# Side-chain replacements in a nanobody against fungal gluconokinase

The target is a fungal gluconokinase: MAVKPVLIVVMGVSGTGKSTLGKALANSYGFPFIDGDDLHPKSNVEKMSAGFPLTDTDREPWLELIRTTVEHKCVELEHHQRGQEGPTTSETNGPGNDERRRVGVVVGCSALKKYYRDILRGKRKEVASDEAVLPEHLEPPHSDLLPTFFVFIKGQKQVLFDRMQNRKGHFMKASMLESQLNTLEDPEGEDGVVVVNLEDSTEQQVAMARERLEDVGI

The binder starts as this nanobody, numbered sequentially along its chain: QVQLVESGGGSVQAGGSLRLSCAASGVTSGIIAMGWFRQAPGKQREFVAAILILSGETYYADSVKGRFTITRDNAKNTMYLQMDSLKPEDTAVYYCNADMALSDDSSIEYWGQGTQVTVSS

Co-folded model of the target and the binder:
């Protein structure tokens, strides 16, 4: 039975080191790393460049694009792996002794709301109004084709504020952290969410993330 | 786009008071902080006071603590700076500033045109 590809999302508020941990975790698995912010549709980039805040409606196609980009990447990675193995090279190893390298992708994304996390999981959006129907190609794919896990960098509010002030040196920049903490819907207890501690080193965070991800089926 | 319009500047004797206003208009739903900066001739712009929109938490430069008070009227999208016990060294152009969230991970700053405050001895 072939092992399904995996999406690992490193999540949390600004200043938690999502990109640093995400890259290190990706390297530890031999997975590519993708920064979710690099995948904003052009319309979102233009809206932000014009000084307009994104809404949740603007985020939906972006989050879906992250999911579909990873799905395509995993297909490419699986195809590349099959092309290297050749049909006769695995006869001496047998299926029981020959574990194919699992493919996957690590993504950095704040993923502050459960709704955002559900889109990344590939769950179909529930429409609250009969008048609002999205075309199927804008909806996230079904979740059972790409198992999805979140690594949440958890820390105390005061530690987060101290880190941000030291990096920014300006009180006005602390406002973004406050906004993010107000938006954050606690992911602990959701299926497929593992926690690492903000104050641990990157090496310790990678070790903890791998251990806890193995416990939930990676 | 956000437009910030300051008012309430002017001339006053040392020991007097002034109240500055900053009205925000346009697309204001993403504003997460507002504040005041000032610039005296030949000097760099310096922080004066700020208020965080969500918590209402306030911050002050040491040079103005106990004399200046920042407040906000949410219904009018207006921020105020009450300046009491003014000193000649408070003479500057005062700029309104707003920080607006664009995404979960990015923001932009907006600045007003400034209002002159002159404190004579």
């Amino acid at each position: 039975m072939a092992v399904k590809p995996v999406l690992i999302v490193v999540m949390g508020v600004s200043g938690t080191g999502k990109s640093t941990l995400g890259k290190a975790l990706a390297n530890s698995y031999g997975f590519p790393f993708i920064d979710g912010d690099d995948l904003h549709p052009k319309s979102n980039v233009e809206k932000m460049s014009a000084g307009f805040p994104l809404t949740d409606t603007d985020r939906e196609p972006w989050l879906e694009l992250i999911r579909t980009t990873v799905e395509h990447k995993c297909v490419e990675l699986e195809h590349h792996q099959r092309g290297q193995e050749g049909p006769t090279t695995s006869e001496t190893n047998g299926p029981g002794n020959d574990e194919r390298r699992r493919v996957g992708v690590v993504v950095g994304c704040s993923a502050l709301k459960k709704y955002y996390r559900d889109i990344l999981r590939g769950k179909r959006k529930e429409v609250a109004s009969d008048e609002a129907v999205l075309p199927e190609h804008l909806e996230p794919p079904h979740s059972d084709l790409l198992p999805t896990f979140f690594v949440f960098i958890k820390g105390q509010k005061q530690v987060l504020f101290d880190r941000m002030q030291n990096r920014k040196g300006h009180f006005m920049k602390a406002s973004m952290l406050e906004s993010q903490l107000n938006t954050l819907e606690d992911p602990e207890g959701e299926d497929g969410v593992v926690v690492v501690n903000l104050e641990d080193s990157t090496e310790q965070q990678v070790a903890m993330a791998r251990e806890r991800l193995e416990d939930v089926g990676i | 786009q956000v437009q910030l319009v300051e008012s309430g500047g002017g001339s006053v004797q040392a020991g007097g008071s002034l109240r500055l206003s900053c009205a925000a208009s346009g697309v204001t739903s993403g504003i997460i902080a507002m504040g005041w900066f000032r610039q005296a001739p030949g000097k760099q712009r310096e922080f004066v006071a700020a208020i965080l929109i969500l918590s209402g938490e306030t911050y002050y430069a040491d040079s103005v603590k106990g004399r200046f008070t920042i407040t906000r009227d949410n219904a009018k999208n207006t921020m105020y700076l009450q300046m009491d016990s003014l000193k000649p060294e408070d003479t500057a152009v005062y700029y309104c500033n707003a920080d607006m969230a664009l995404s979960d991970d990015s923001s932009i700053e907006y600045w007003g045109q400034g209002t002159q405050v002159t404190v004579s001895s």

All structures here, and all judgments of whether a replacement strengthens, weakens or preserves binding, are computed rather than measured.

## S106H

Binder Ser106, in CDR3, only grazes target Met48 and Met176. The histidine mutant ranks about level with the starting design, which remains the parent, the best design so far and the basis of the next mutant. His106 brushes the same methionines and target Asp37, apparently too lightly to matter.

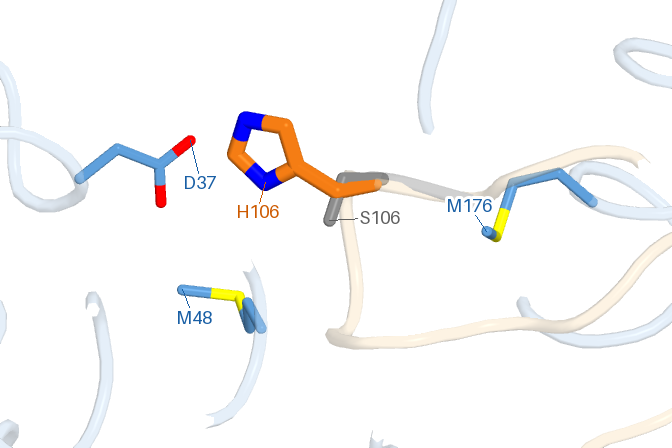
S106H, with the old side chain in gray, the new one in orange, and target Asp37, Met48 and Met176 in blue. Throughout, dashed lines are the polar contacts of just the one model drawn; the discussion ignores those that don't recur across predictions.

## M100A

Binder Met100, in CDR3, rests against target Pro53. Shortening it to alanine leaves predicted stability essentially unchanged, and the parent is kept. Ala100 makes no consistent contact with the target, which suggests that the proline contact contributes little.

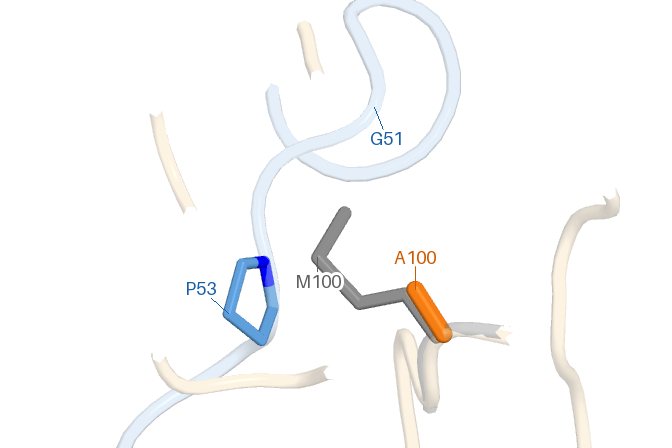
M100A beside target Gly51 and Pro53.

## V27I+I32F

In CDR1, binder Val27 lies against target Phe52, and binder Ile32 against a target helix at Ser175, Met176 and Ser179. The double mutant ranks far worse and is discarded. It cannot be placed reliably on the target. A phenyl ring may be too bulky beside the helix, but either replacement could be responsible.

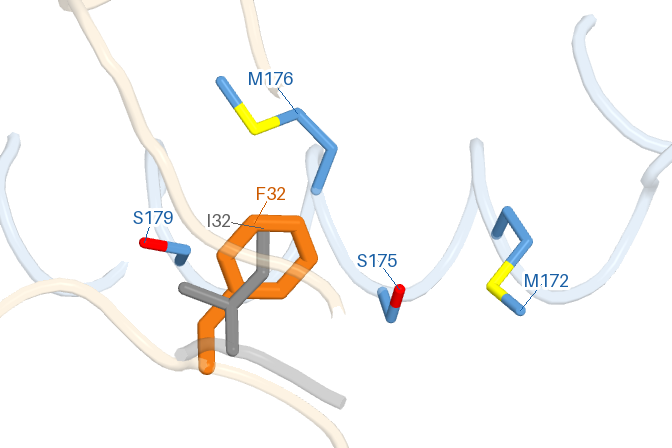
I32F with target Met172, Ser175, Met176 and Ser179.

## D105Y

Binder Asp105, in CDR3, hydrogen-bonds to target Ser14, Ser110 and Gln180, while sitting near the like charge of target Asp37. Tyrosine here is predicted to destabilize the complex, so the parent stays. The ring meets target Asp37 and Met48, but the hydrogen bonds are gone. Losing them probably costs more than relieving the charge repulsion gains.

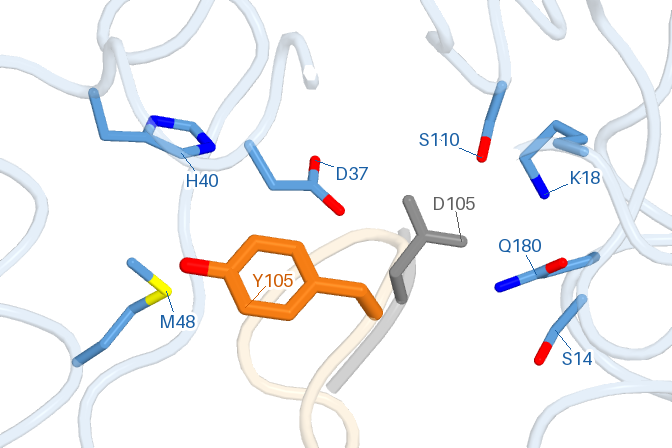
D105Y among target Ser14, Asp37, Met48, Ser110 and Gln180.

## L102A

Binder Leu102, in CDR3, nestles against target Met48, Gly51 and Phe52, and its backbone hydrogen-bonds to that of target Leu54. With alanine, the modelled interface deteriorates, and leucine is retained. No dependable binding geometry emerges. Alanine could still make the backbone bond in principle, so the likely loss is nonpolar side-chain packing.

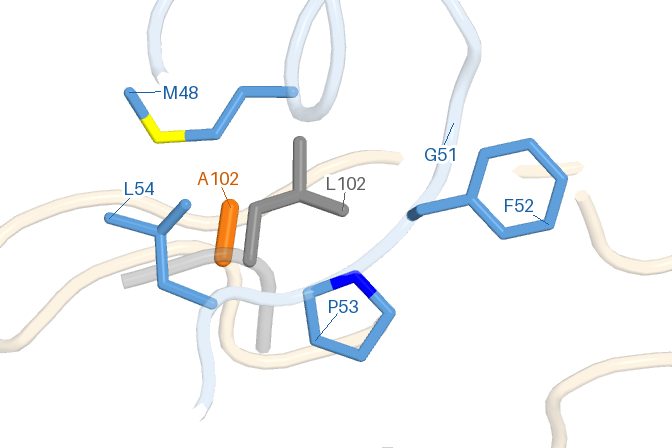
L102A with target Met48, Gly51, Phe52 and Leu54.

## D104R

Binder Asp104, in CDR3, forms a salt bridge with target Arg59, contacts target Leu112 and makes a backbone hydrogen bond to target Gln180. The arginine mutant ranks worse and is dropped. Its position on the target is uncertain, but reversing the charge plausibly turns attraction to Arg59 into repulsion.

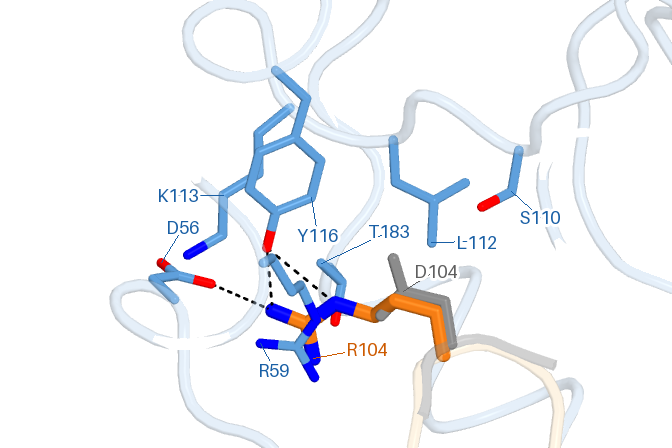
D104R near target Asp56, Arg59, Ser110 and Leu112.

## L102W

Tryptophan replaces binder Leu102, the side chain lying against target Met48, Gly51 and Phe52. This is predicted to destabilize the complex greatly, and the parent stands. The mutant has no well-defined bound arrangement. Read alongside L102A, the result suggests a size-selective site that alanine underfills and tryptophan overcrowds.

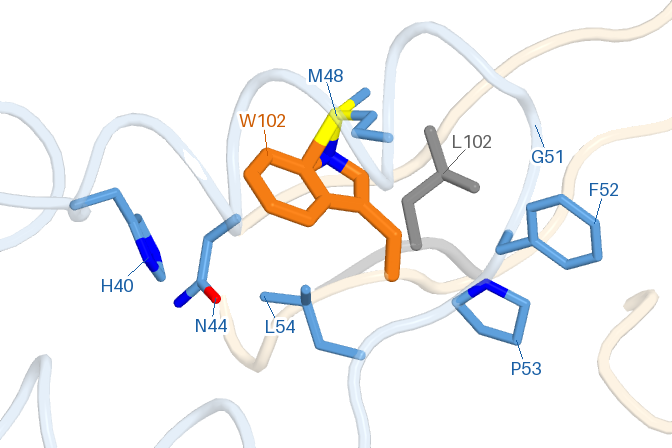
L102W near target His40, Asn44, Met48, Gly51 and Phe52.

## S106G

Glycine removes the side chain of binder Ser106, which lightly touches target Met48 and Met176. The mutant ranks worse and is not kept. Gly106 retains only a faint contact with Met176. So small a contact change explains little, and the cost may instead come from a more flexible CDR3 backbone.

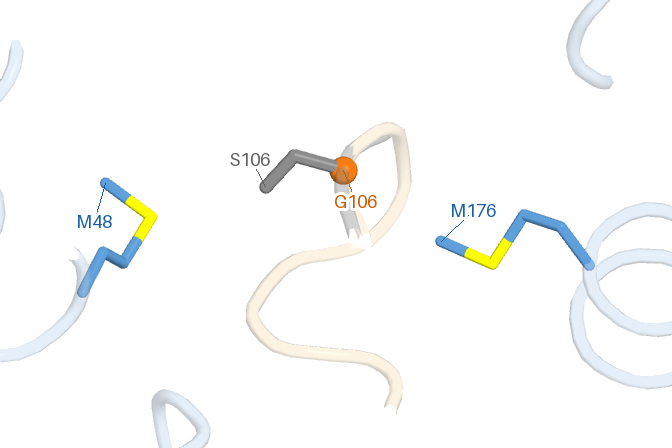
S106G with target Met48 and Met176.

## A33V

Binder Ala33, in CDR1, is just within reach of target Ser175. The modelled interface deteriorates when valine takes its place, so alanine stays. The new contacts cannot be assigned with confidence. One possibility is that the position has no room for a larger side chain.

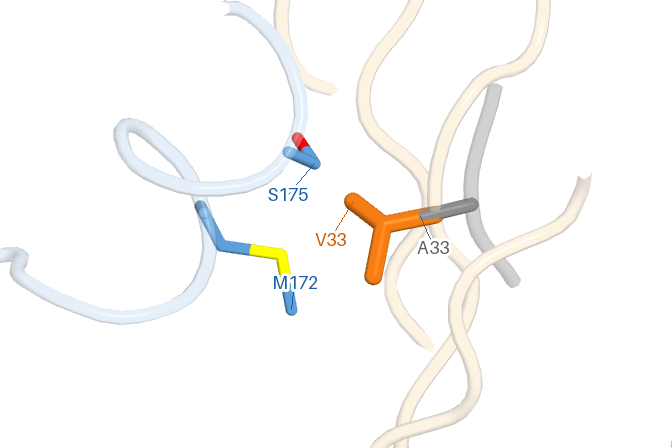
A33V beside target Met172 and Ser175.

## S103A

Binder Ser103, in CDR3, makes glancing contacts with target Met48, Leu54, Arg59 and Met176. Removing its hydroxyl is predicted to destabilize the complex, and the parent is unchanged. Ala103 settles against target Leu54, but binder Asp105 loses its hydrogen bond to target Ser14, and binder Asp104 shifts from target Leu112 to Ser110. The serine may help position its neighbors in the loop.

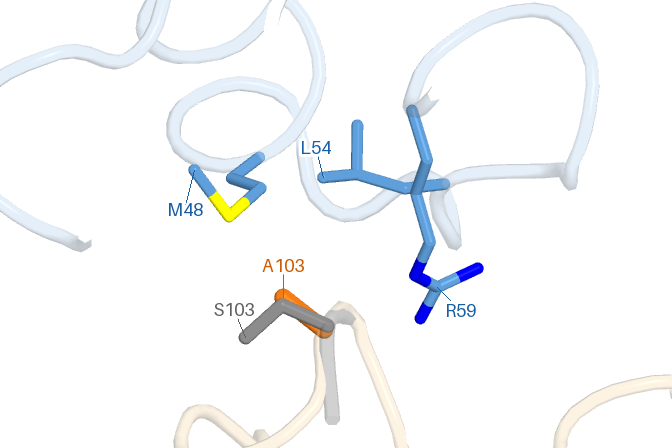
S103A with target Met48, Leu54 and Arg59.

## D99P

Binder Asp99, early in CDR3, contacts target Met172 and hydrogen-bonds to target Ser175. The proline mutant ranks better and becomes the parent. Pro99 gives up the hydrogen bond and lies against target Phe171 and Met172. Its nonpolar ring probably suits this hydrophobic patch better than a carboxylate, which is costly to remove from water, and it may also stiffen the loop.

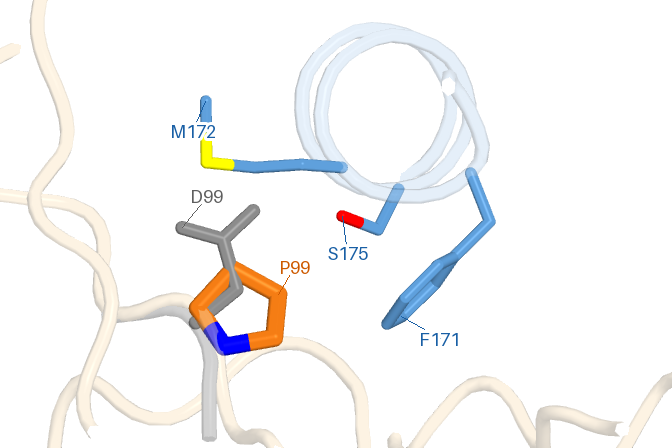
D99P against target Phe171, Met172 and Ser175.

## S106H+I108M

Both replacements fall in CDR3, where binder Ser106 skims target Met48 and Met176 and binder Ile108 has no persistent target contact. The modelled interface improves, and both are carried forward with Pro99. His106 now presses against target Asp37 and Met48, while Met108 just reaches target Gly51. The histidine contacts could help, but S106H alone was neutral in the earlier parent, so neither replacement can take sole credit.

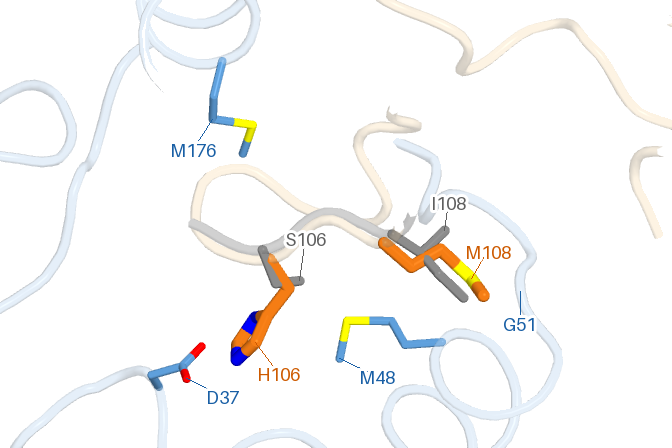
S106H+I108M with target Asp37, Met48, Gly51 and Met176.

## A33T+D105Y

In this parent, binder Ala33 touches target Phe171. Binder Asp105, still near target Asp37, forms a salt bridge with target Lys18 and a hydrogen bond to target Ser110. The double mutant ranks far worse and is set aside.

Thr33 keeps the Phe171 contact and adds a hydrogen bond to target Ser175. Tyr105 lies along Lys18 and Asp37 and bonds to Ser110, but the salt bridge is lost. Both positions have already resisted larger residues, so crowding at 33 and loss of the carboxylate at 105 may each contribute.

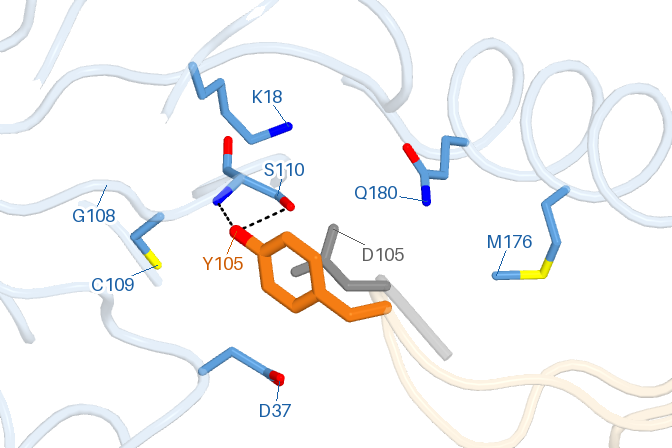
D105Y among target Lys18, Asp37, Ser110 and Gln180.

## L52F

Binder Leu52, in CDR2, leans on target Ser175 and Glu178. Phenylalanine is predicted to stabilize the complex and joins the parent. The ring keeps both contacts and also reaches target Phe171. Around that residue, binder Asn97 gains a contact and binder Phe47 loses one. Added aromatic packing on this hydrophobic patch is the likely benefit.

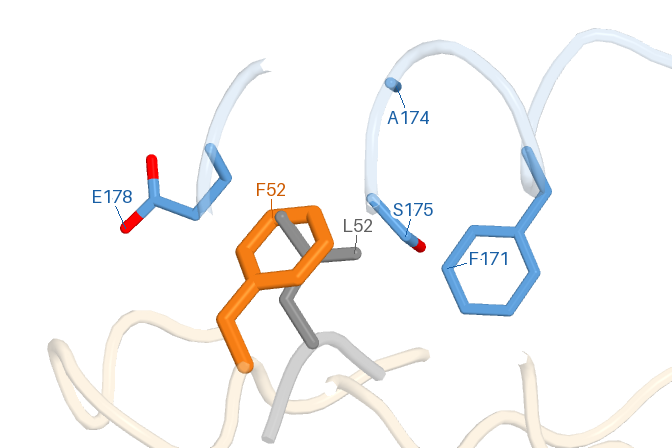
L52F against target Phe171, Ala174, Ser175 and Glu178.

## M108S

Binder Met108 has only marginal contact with target Gly51 and Met172. The serine mutant ranks about the same, and the parent keeps methionine. Ser108 still grazes Met172. The earlier gain from S106H+I108M therefore seems not to require methionine specifically.

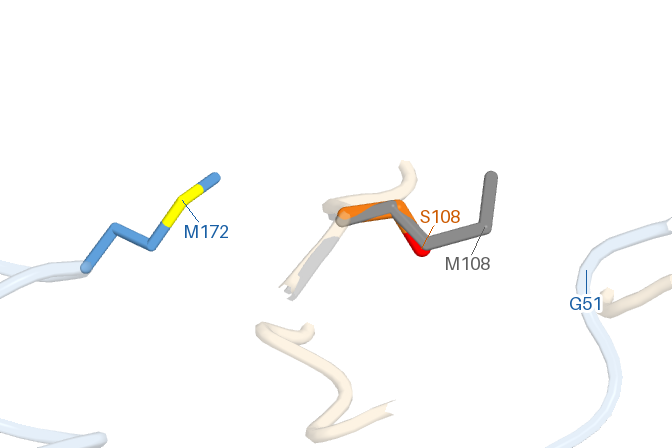
M108S near target Gly51 and Met172.

## D104E

Binder Asp104 holds its salt bridge to target Arg59 and its backbone hydrogen bond to target Gln180. With glutamate, the modelled interface improves, and this mutant becomes the parent. Glu104 preserves both interactions and adds close contact with Arg59 and target Ser110. The extra methylene probably gives a snugger fit while keeping the negative charge that D104R reversed.

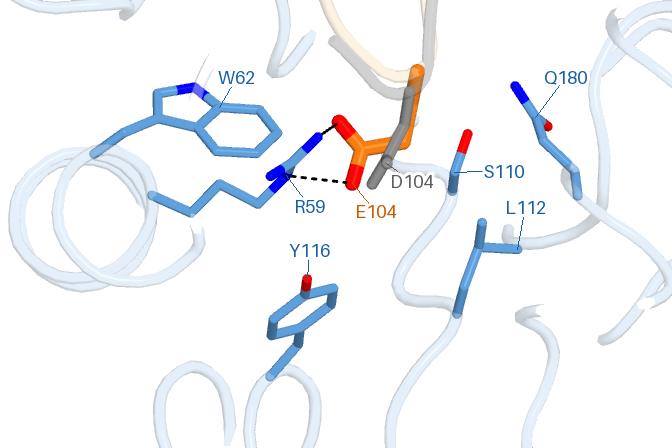
D104E with target Arg59, Trp62, Ser110 and Gln180.

## A33Q

Glutamine replaces binder Ala33, whose methyl group sits against target Phe171. The replacement is predicted to destabilize the complex severely and is not adopted. Gln33 touches Phe171 and hydrogen-bonds to target Ser175, but binder Phe37 and Ala50 lose contact with Phe171, and binder Glu57 loses its salt bridge to target Lys157. A larger residue seems to disturb the surrounding fit, consistent with the valine and threonine mutants.

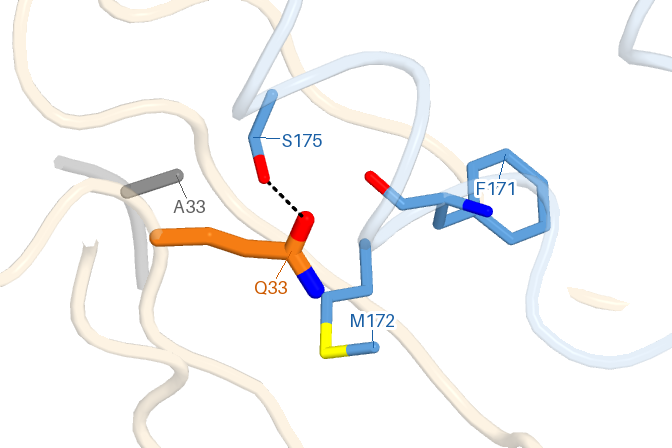
A33Q beside target Phe171, Met172 and Ser175.

## The resulting design: L52F+D99P+D104E+S106H+I108M

The best design overall ranks far better than the start, and its interface is predicted with confidence.

Its sequence is: QVQLVESGGGSVQAGGSLRLSCAASGVTSGIIAMGWFRQAPGKQREFVAAIFILSGETYYADSVKGRFTITRDNAKNTMYLQMDSLKPEDTAVYYCNAPMALSEDHSMEYWGQGTQVTVSS

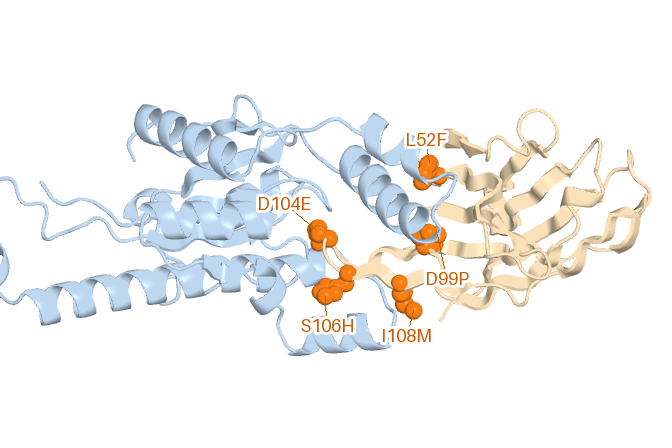
The whole final complex, with the target in pale blue, the binder in pale orange and the side chains that differ from the start as orange spheres.

## What this target wants from a binder

The predictions favor a close, largely nonpolar fit around target Phe171 and Met172. Proline suits binder position 99, and an aromatic ring suits binder position 52, which in the final model also reaches target Phe161 and Met164. Binder position 33 does best small. Every mutant enlarging it ranks worse, even those that gain a hydrogen bond.

In CDR3, they favor a medium-sized aliphatic residue at 102 against target Met48, Gly51 and Phe52, followed by serine at 103. Position 104 needs an acid facing target Arg59, with glutamate preferred, and aspartate outranks tyrosine at 105. Histidine fits at 106, where it ends up hydrogen-bonded to target Asp37, although no mutant shows a gain from it alone. Binder positions 100 and 108 tolerate smaller side chains.

The replacements to avoid, according to the predictions, are a much smaller or larger residue at 102, alanine at 103, a positive charge at 104, tyrosine at 105, glycine at 106, and added bulk in CDR1, whether at 33 or at 27 and 32 together.